Side-chain replacements in a nanobody directed at a START-like domain

The target is a START-like domain-containing protein with the sequence: MKKQQLIIEHELKCNSPNIIWDLLSTDSGLTRWLADDVKQQGDKLTFTWGEVWKHHEIRTATIVKNIKLKCIRIKWDDEEGTDSYFELRLEKGHITNDYVLTIIDFAWEDELESIRAIWNDNLTRLRLTCGI

The binder is a nanobody (VHH) of 116 residues, with the starting sequence: QLQLVESGGGLVQAGGSMRLSCAASGSISRSYIGWHRQAPGKQRELVAAIYRDDANYDDSVKGRFTISRDNTKNTVYLQMNSLKVEDTAVYYCARILPSFGVADYWGQGTQVTVSS

Co-folded model of the target and the binder:
């Protein structure tokens, strides 16, 4: 059984690509919308979900691609040796000239709808908390 | 569609032991499975979780509770020893998505009541 690719495109309400990029590519930026805490040490990222005293989910990853203002790709350490990854891509829209965030993720078939729903919740958090 | 069914709850005196089972309708060998509990008037909290070979516990149950998995039976167990009145709760098992800390499938729960 092989994980399937999931692609989500989301239009952004911000015209400042540097502000957007900071939210996508830094541990402090990701902590505002994607996880409850993100810590970076070199090319390693540690993601935490849940309260500090009752953390249930800690997942580590390695940055495998980082092209400023274009994309950041990470590989979950527990998926080393597989084709799976997670990527945030920033592009300018063809017609509207708005910025578009593209999320690329991988999930088992029976997880796809759950993962899509979680990304939609994260994008709502990005909009409400970060104004974009 | 994954179904999770808890069993093994009931009434037990303080200091006693109890084993909960979470039976899954399909393979859970790749799954992050948690035991959660909800005491009256409180929010649901994760108590123990197992992913691959790693087990993790809330501080309130460390040394008393043990989570384990039998992949051939698609079952996760919670062995609860030295039970206290404050362990009284409805216990739920859930599949947790590793990247997000979110449960996408829940059992219906089993009541554990610890009497003094």
């Amino acid at each position: 059984m092989k994980k399937q690719q999931l692609i989500i495109e989301h239009e952004l309400k911000c015209n400042s690509p540097n502000i957007i990029w900071d939210l996508l590519s830094t541990d402090s930026g990701l902590t505002r919308w994607l996880a409850d805490d993100v810590k970076q040490q070199g090319d390693k990222l540690t993601f935490t979900w849940g309260e500090v005293w009752k953390h249930h989910e800690i997942r580590t990853a390695t940055i495998v691609k980082n092209i400023k203002l274009k994309c950041i790709r990470i590989k979950w350490d527990d998926e080393e040796g597989t084709d799976s990854y997670f990527e945030l891509r920033l592009e300018k829209g063809h017609i509207t000239n708005d910025y578009v965030l593209t999320i690329i993720d991988f999930a088992w078939e029976d997880e796809l709808e759950s993962i899509r729903a979680i990304w939609n919740d994260n994008l709502t958090r990005l909009r409400l908390t970060c104004g974009i | 569609q994954l179904q999770l069914v808890e069993s093994g709850g009931g009434l037990v005196q303080a200091g006693g032991s109890m084993r909960l089972s979470c039976a899954a309708s399909g393979s859970i060998s790749r799954s992050y499975i948690g035991w959660h509990r909800q005491a009256p008037g409180k929010q649901r909290e994760l108590v123990a979780a197992i992913y691959r070979d790693d087990a993790n516990y809330d501080d309130s149950v460390k040394g008393r509770f043990t989570i384990s998995r039998d992949n051939t039976k698609n079952t996760v167990y919670l062995q609860m020893n030295s039970l206290k009145v404050e362990d009284t709760a409805v216990y739920y098992c859930a599949r947790i998505l590793p990247s997000f800390g979110v449960a996408d499938y829940w059992g219906q729960g089993t009541q554990v009541t610890v009497s003094s």

The site considered here combines hydrophobic and charged surfaces of the target. Helices contribute Glu57, Ser114, Ile115, Ile118 and Trp119, and strands contribute Ile58, Arg59, Asp105 and Phe106. Loops add Met1, Trp49, Val52, Trp53 and Trp108, along with the acidic Asp78, Asp110 and Glu111. Both chains are numbered sequentially, without an antibody numbering scheme.

All structures and all effects of sequence changes are computed predictions, not measurements. Each round alters the working design, meaning the best design so far. This is initially the starting nanobody, which cannot be placed reliably on the target.

Round 1 combines R30S in CDR1 with R95Q in CDR3. The variant is predicted to bind less tightly than the working design. Two positively charged side chains become neutral and polar, but neither design has a dependable pose, and the loss cannot be assigned to either replacement.

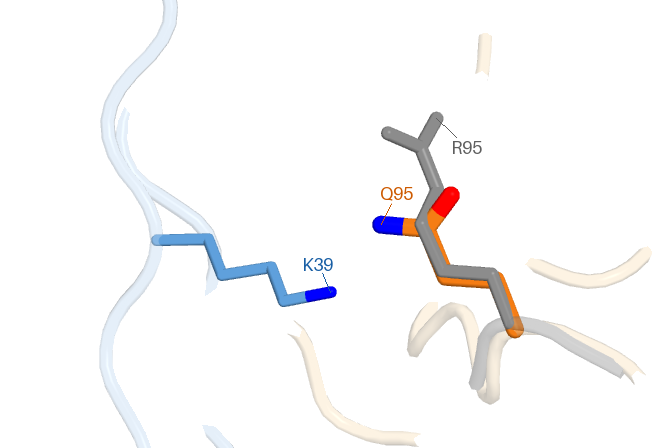
R95Q near target Lys39, with the old binder laid onto the new pose, the old side chain in gray, the new one in orange and the target residue in blue. In every panel, a dashed line is a polar contact in that particular model; the text goes by what most predictions agree on, which may be fewer bonds.

Round 2 makes V102F in CDR3. Predicted binding is impaired. An aromatic ring needs more room than valine, but the binder's placement remains too uncertain to show whether crowding is responsible.

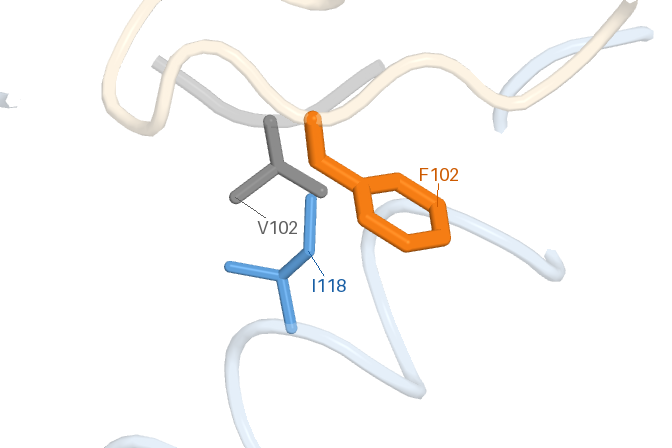
V102F with target Ile118.

Round 3 tests Y105N in CDR3. The computed outcome for engagement of the target is a loss. A broad aromatic surface gives way to a small amide, with no reliable contacts to explain the result.

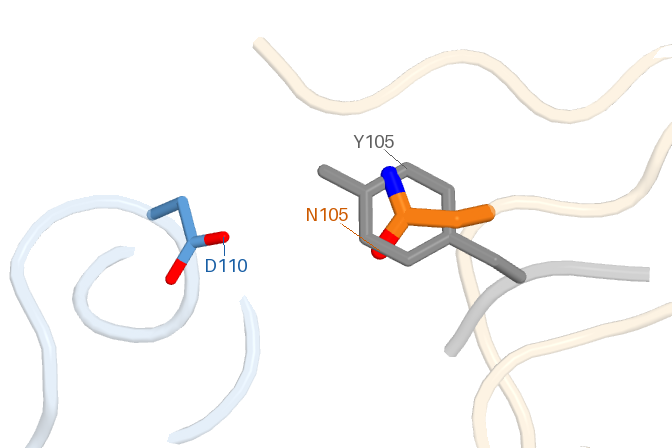
Y105N with target Asp110.

Round 4 introduces R30Q. The modelled complex is weaker than that of the working design. Glutamine keeps a flexible polar side chain at this CDR1 position while removing the charge, and the pose stays unresolved.

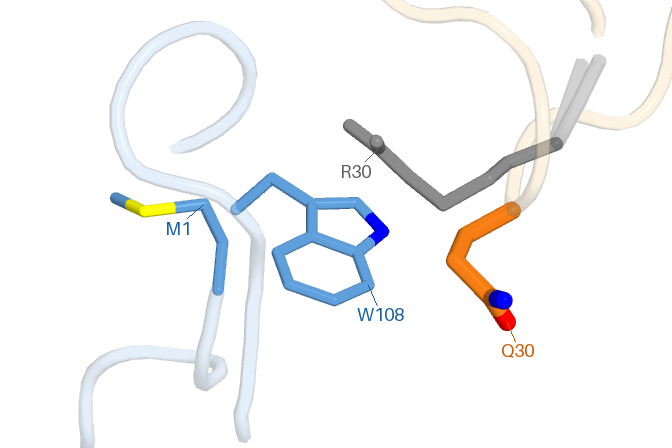
R30Q with target Met1 and Trp108.

Round 5 makes F100D in CDR3. Binding is expected to suffer. A carboxylate is much more costly to bury than a phenyl ring, although no trustworthy interface is available to confirm this as the cause.

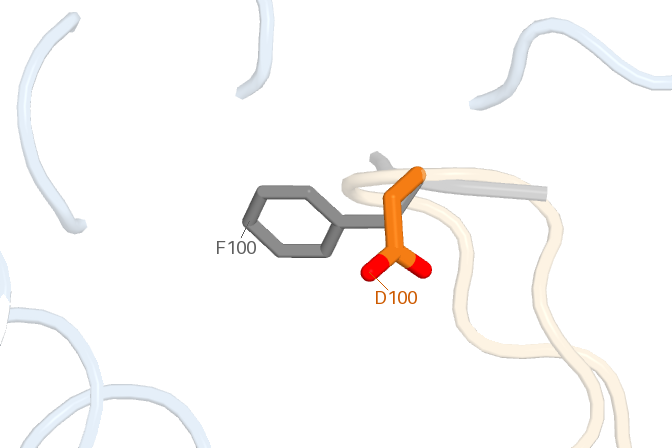
F100D with the old binder laid onto the new pose and no target residue close enough to draw.

Round 6 tries F100I. The predicted result is reduced engagement. Isoleucine preserves hydrophobicity but exchanges a flat ring for a branched chain. The pose is still uncertain, so this only suggests that hydrophobicity alone is insufficient here.

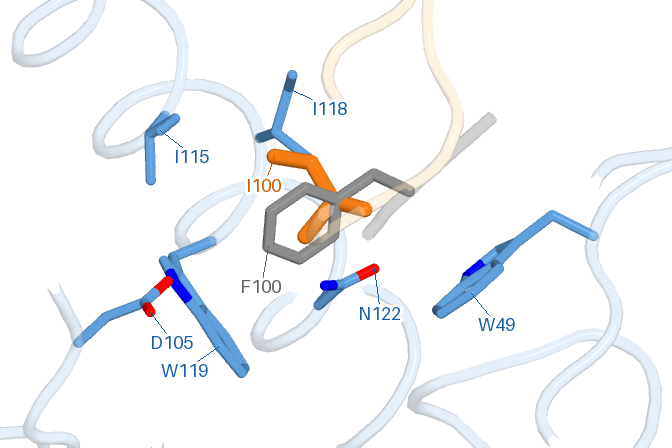
F100I with target Trp49, Asp105, Ile115, Ile118, Trp119 and Asn122.

Round 7 introduces R95Y. The variant is computed to hold the target less tightly than the working design. A neutral aromatic replaces a positive charge near the start of CDR3, and the binder still has no settled orientation from which to read a cause.

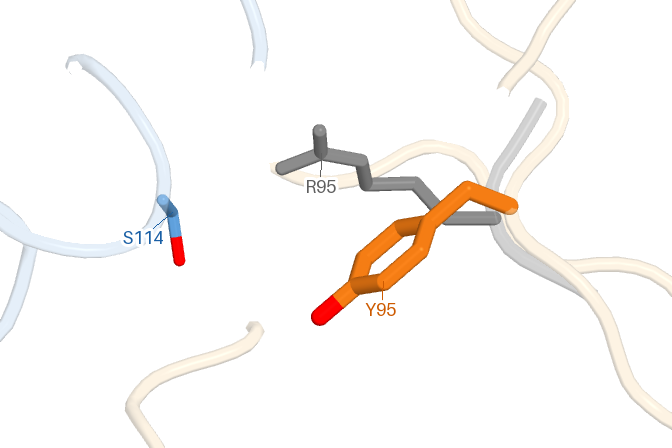
R95Y near target Ser114, with the old binder laid onto the new pose.

Round 8 pairs R30N with F100Y. Modelled binding is impaired. One replacement shortens and neutralizes a CDR1 side chain, and the other adds a hydroxyl to a CDR3 ring. Their effects cannot be separated or traced to contacts, and the starting sequence remains the working design.

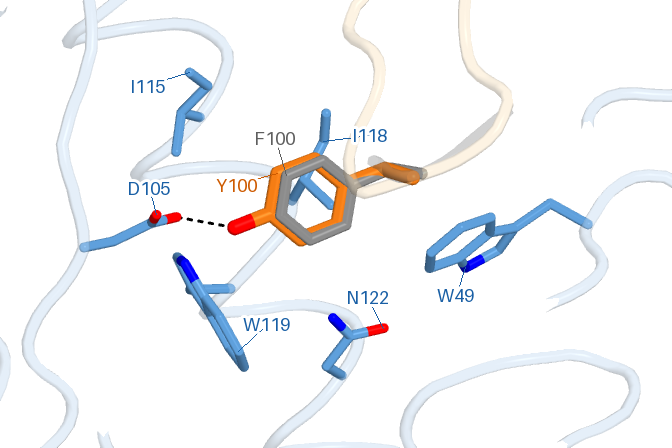
F100Y with target Trp49, Asp105, Ile115, Ile118, Trp119 and Asn122.

Round 9 makes R30H. The predicted outcome for engagement is an improvement. Where the Arg30 design has no defined interface, His30 rests against target Met1 and Trp108 and forms a hydrogen bond to target Asp110. Imidazole plausibly suits this mixed surface because it offers both a flat face for packing and nitrogens for hydrogen bonding. R30H is carried forward.

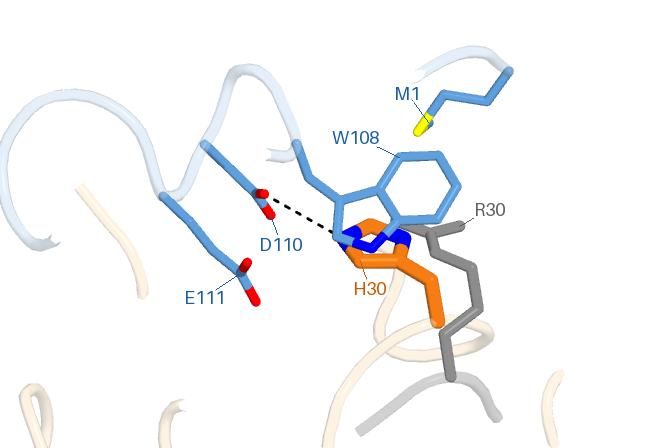
R30H with target Met1, Trp108, Asp110 and Glu111.

Round 10 tests G101F in CDR3. The variant is predicted to bind about as tightly as the working design. Gly101 only grazes target Trp49 and Glu57, whereas Phe101 lies against both and against target Ile58. However, the pose shifts, so that binder His30 leaves target Met1 and binder Ser99 loses its hydrogen bond to target Arg59. Gains and losses appear to cancel, and glycine stays.

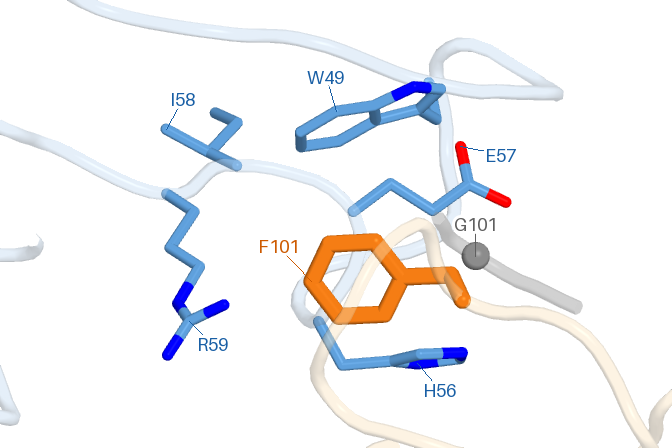
G101F with target Trp49, His56, Glu57, Ile58 and Arg59.

Round 11 introduces H30L. Predicted binding is severely impaired. Leucine cannot reproduce the histidine's hydrogen bond to target Asp110 or present a ring to Met1 and Trp108, and the binder no longer has a reliable placement. His30 is retained, and seems to help fix the orientation of the whole nanobody.

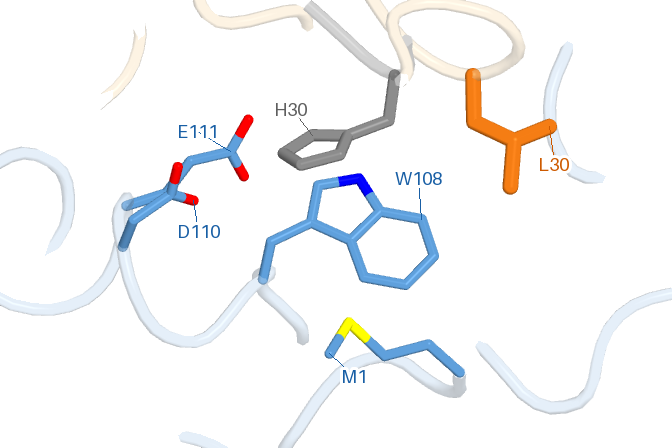
H30L with target Met1, Trp108, Asp110 and Glu111.

Round 12 makes P98H in CDR3. The computed effect on engagement is a gain. Pro98 makes only glancing contact with target Glu57 and Arg59, while His98 packs against Arg59 and hydrogen bonds to target Asp78. A polar ring probably fits these charged neighbours better, and removing proline may also free the loop backbone. P98H joins the working design.

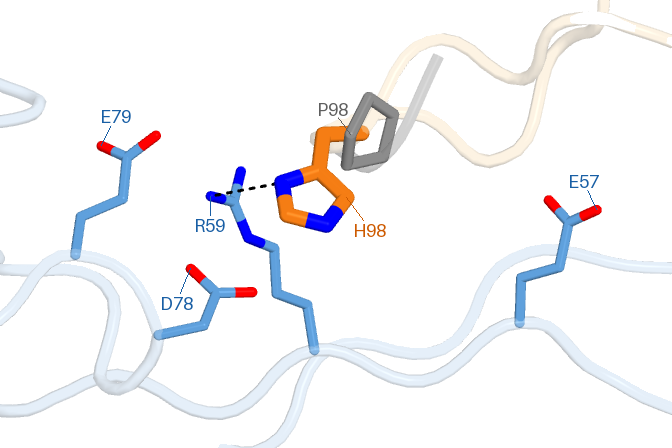
P98H with target Glu57, Arg59, Asp78 and Glu79.

Round 13 combines Y32L in CDR1 with G101F. The modelled complex is tighter than that of the working design, and both replacements are kept. Binder position 32 has no persistent target contact before or after, while Phe101 turns the glycine's marginal approach to target Trp49 and Glu57 into packing. The pose shifts, breaking the hydrogen bonds from binder His98 to target Asp78 and from binder Ser99 to target Arg59, so neither seems essential. Since G101F alone makes little difference in round 10, the gain could come from Leu32 or from Phe101 acting together with Leu32 or His98.

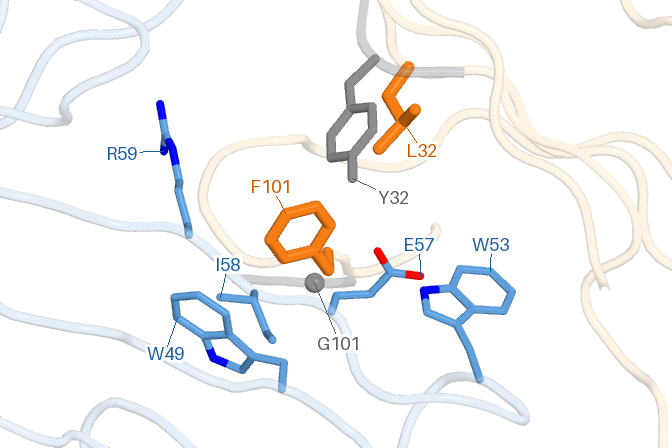
G101F and Y32L with target Trp49, Trp53, Glu57, Ile58 and Arg59.

Round 14 tests F100L. Binding is predicted to be far weaker. Phe100 sits among target Trp49, Ile115, Ile118 and Trp119, and with leucine the pose becomes indeterminate. The smaller aliphatic side chain probably cannot fill this hydrophobic cluster as the ring does, consistent with the earlier loss for isoleucine. Phenylalanine stays.

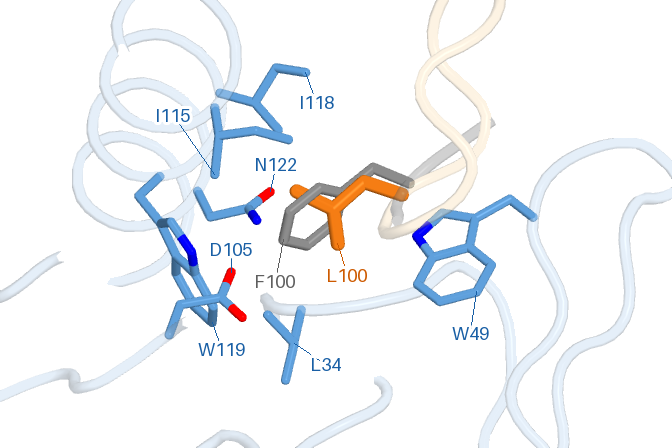
F100L with target Leu34, Trp49, Asp105, Ile115, Ile118, Trp119 and Asn122.

Round 15 introduces S99N in CDR3. The expected outcome is better engagement. Ser99 now only brushes target Trp49, Arg59 and Ile115. Asn99 hydrogen bonds to target Asp105 and the backbone of Phe106, and also lies against Ile115. Its longer side chain, with both a donor and an acceptor, seems to reach partners that serine cannot. S99N is carried forward.

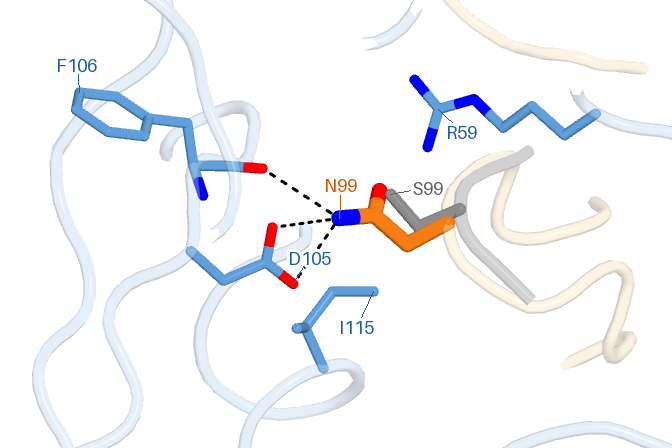
S99N with target Arg59, Asp105, Phe106 and Ile115.

Round 16 makes L32F. The variant is predicted to bind less tightly than the working design, so leucine is kept. Neither side chain touches the target consistently. Elsewhere, binder Asp58 gains packing and a hydrogen bond with target His55, so the contacts do not explain the loss.

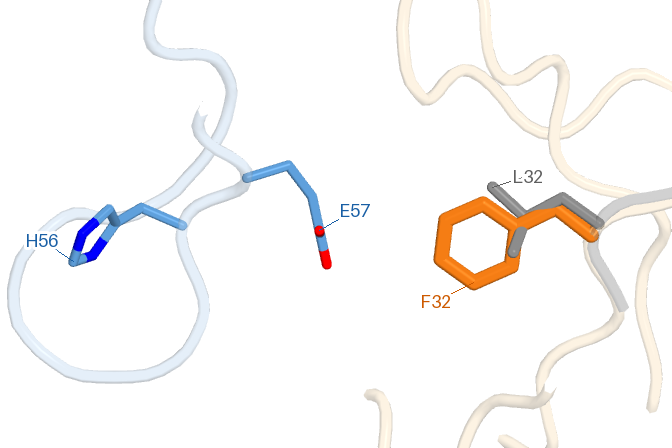
L32F with target His56 and Glu57.

Round 17 tests H30Q. Computed binding is impaired. Gln30 preserves the packing against target Met1 and Trp108 but lacks the hydrogen bond to Asp110. This suggests that the rigid imidazole positions a donor better than a flexible amide does, in agreement with round 4, where glutamine also fails to help. Histidine stays.

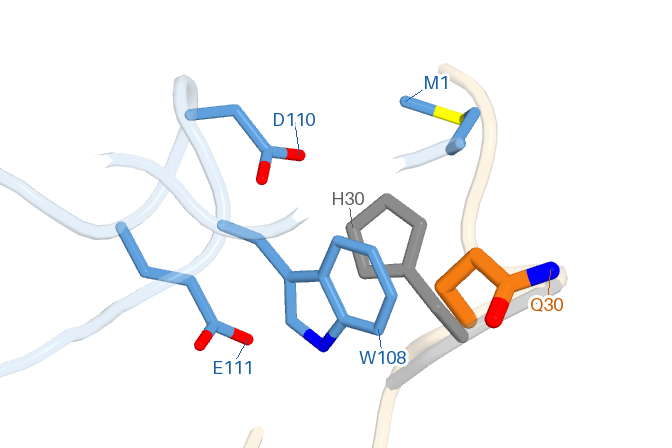
H30Q with target Met1, Trp108, Asp110 and Glu111.

The best design overall is that of round 15, carrying R30H, Y32L, P98H, S99N and G101F. It is predicted to bind far better than the starting nanobody, through a confidently modelled interface. Its sequence is: QLQLVESGGGLVQAGGSMRLSCAASGSISHSLIGWHRQAPGKQRELVAAIYRDDANYDDSVKGRFTISRDNTKNTVYLQMNSLKVEDTAVYYCARILHNFFVADYWGQGTQVTVSS

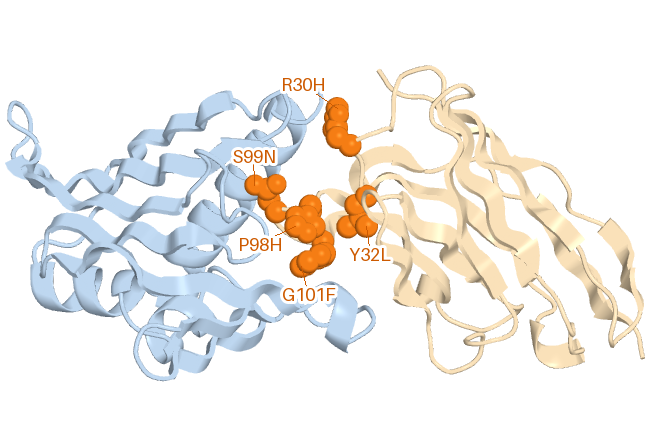
The final complex, with the target in pale blue, the binder in pale orange and the side chains that differ from the start as orange spheres.

The predictions favor an interface carried mainly by CDR3, with each side chain matched to its own patch of the target. Binder Phe100 supplies an aromatic ring to the cluster of target Trp49, Ile115, Ile118 and Trp119, and binder Phe101 lays another against target Trp49, Glu57 and Arg59. The preceding binder positions favor polar groups: an amide at 99 for target Asp105 and the Phe106 backbone, and histidine at 98 against target Arg59 and Asp78. In CDR1, histidine is the best residue tried at position 30, where it combines packing with a hydrogen bond to target Asp110.

Unchanged residues complete the modelled interface. Binder Arg95 forms a salt bridge with target Asp110 and hydrogen bonds to its backbone, and binder Val102 meets target Ile118. Binder Leu97 and Asp104 contact the region around target Ser114, while binder Leu46, Ala49, Asn56 and Asp58 gather around target Trp53, although no round tests these last two groups.

Above all, the predictions disfavor leucine in place of the ring at binder position 30 or 100. They also argue against glutamine at 30, isoleucine or aspartate at 100, and phenylalanine in place of leucine at 32. With less certainty, because those poses are unresolved, they favor leaving binder Arg95, Val102 and Tyr105 as they are.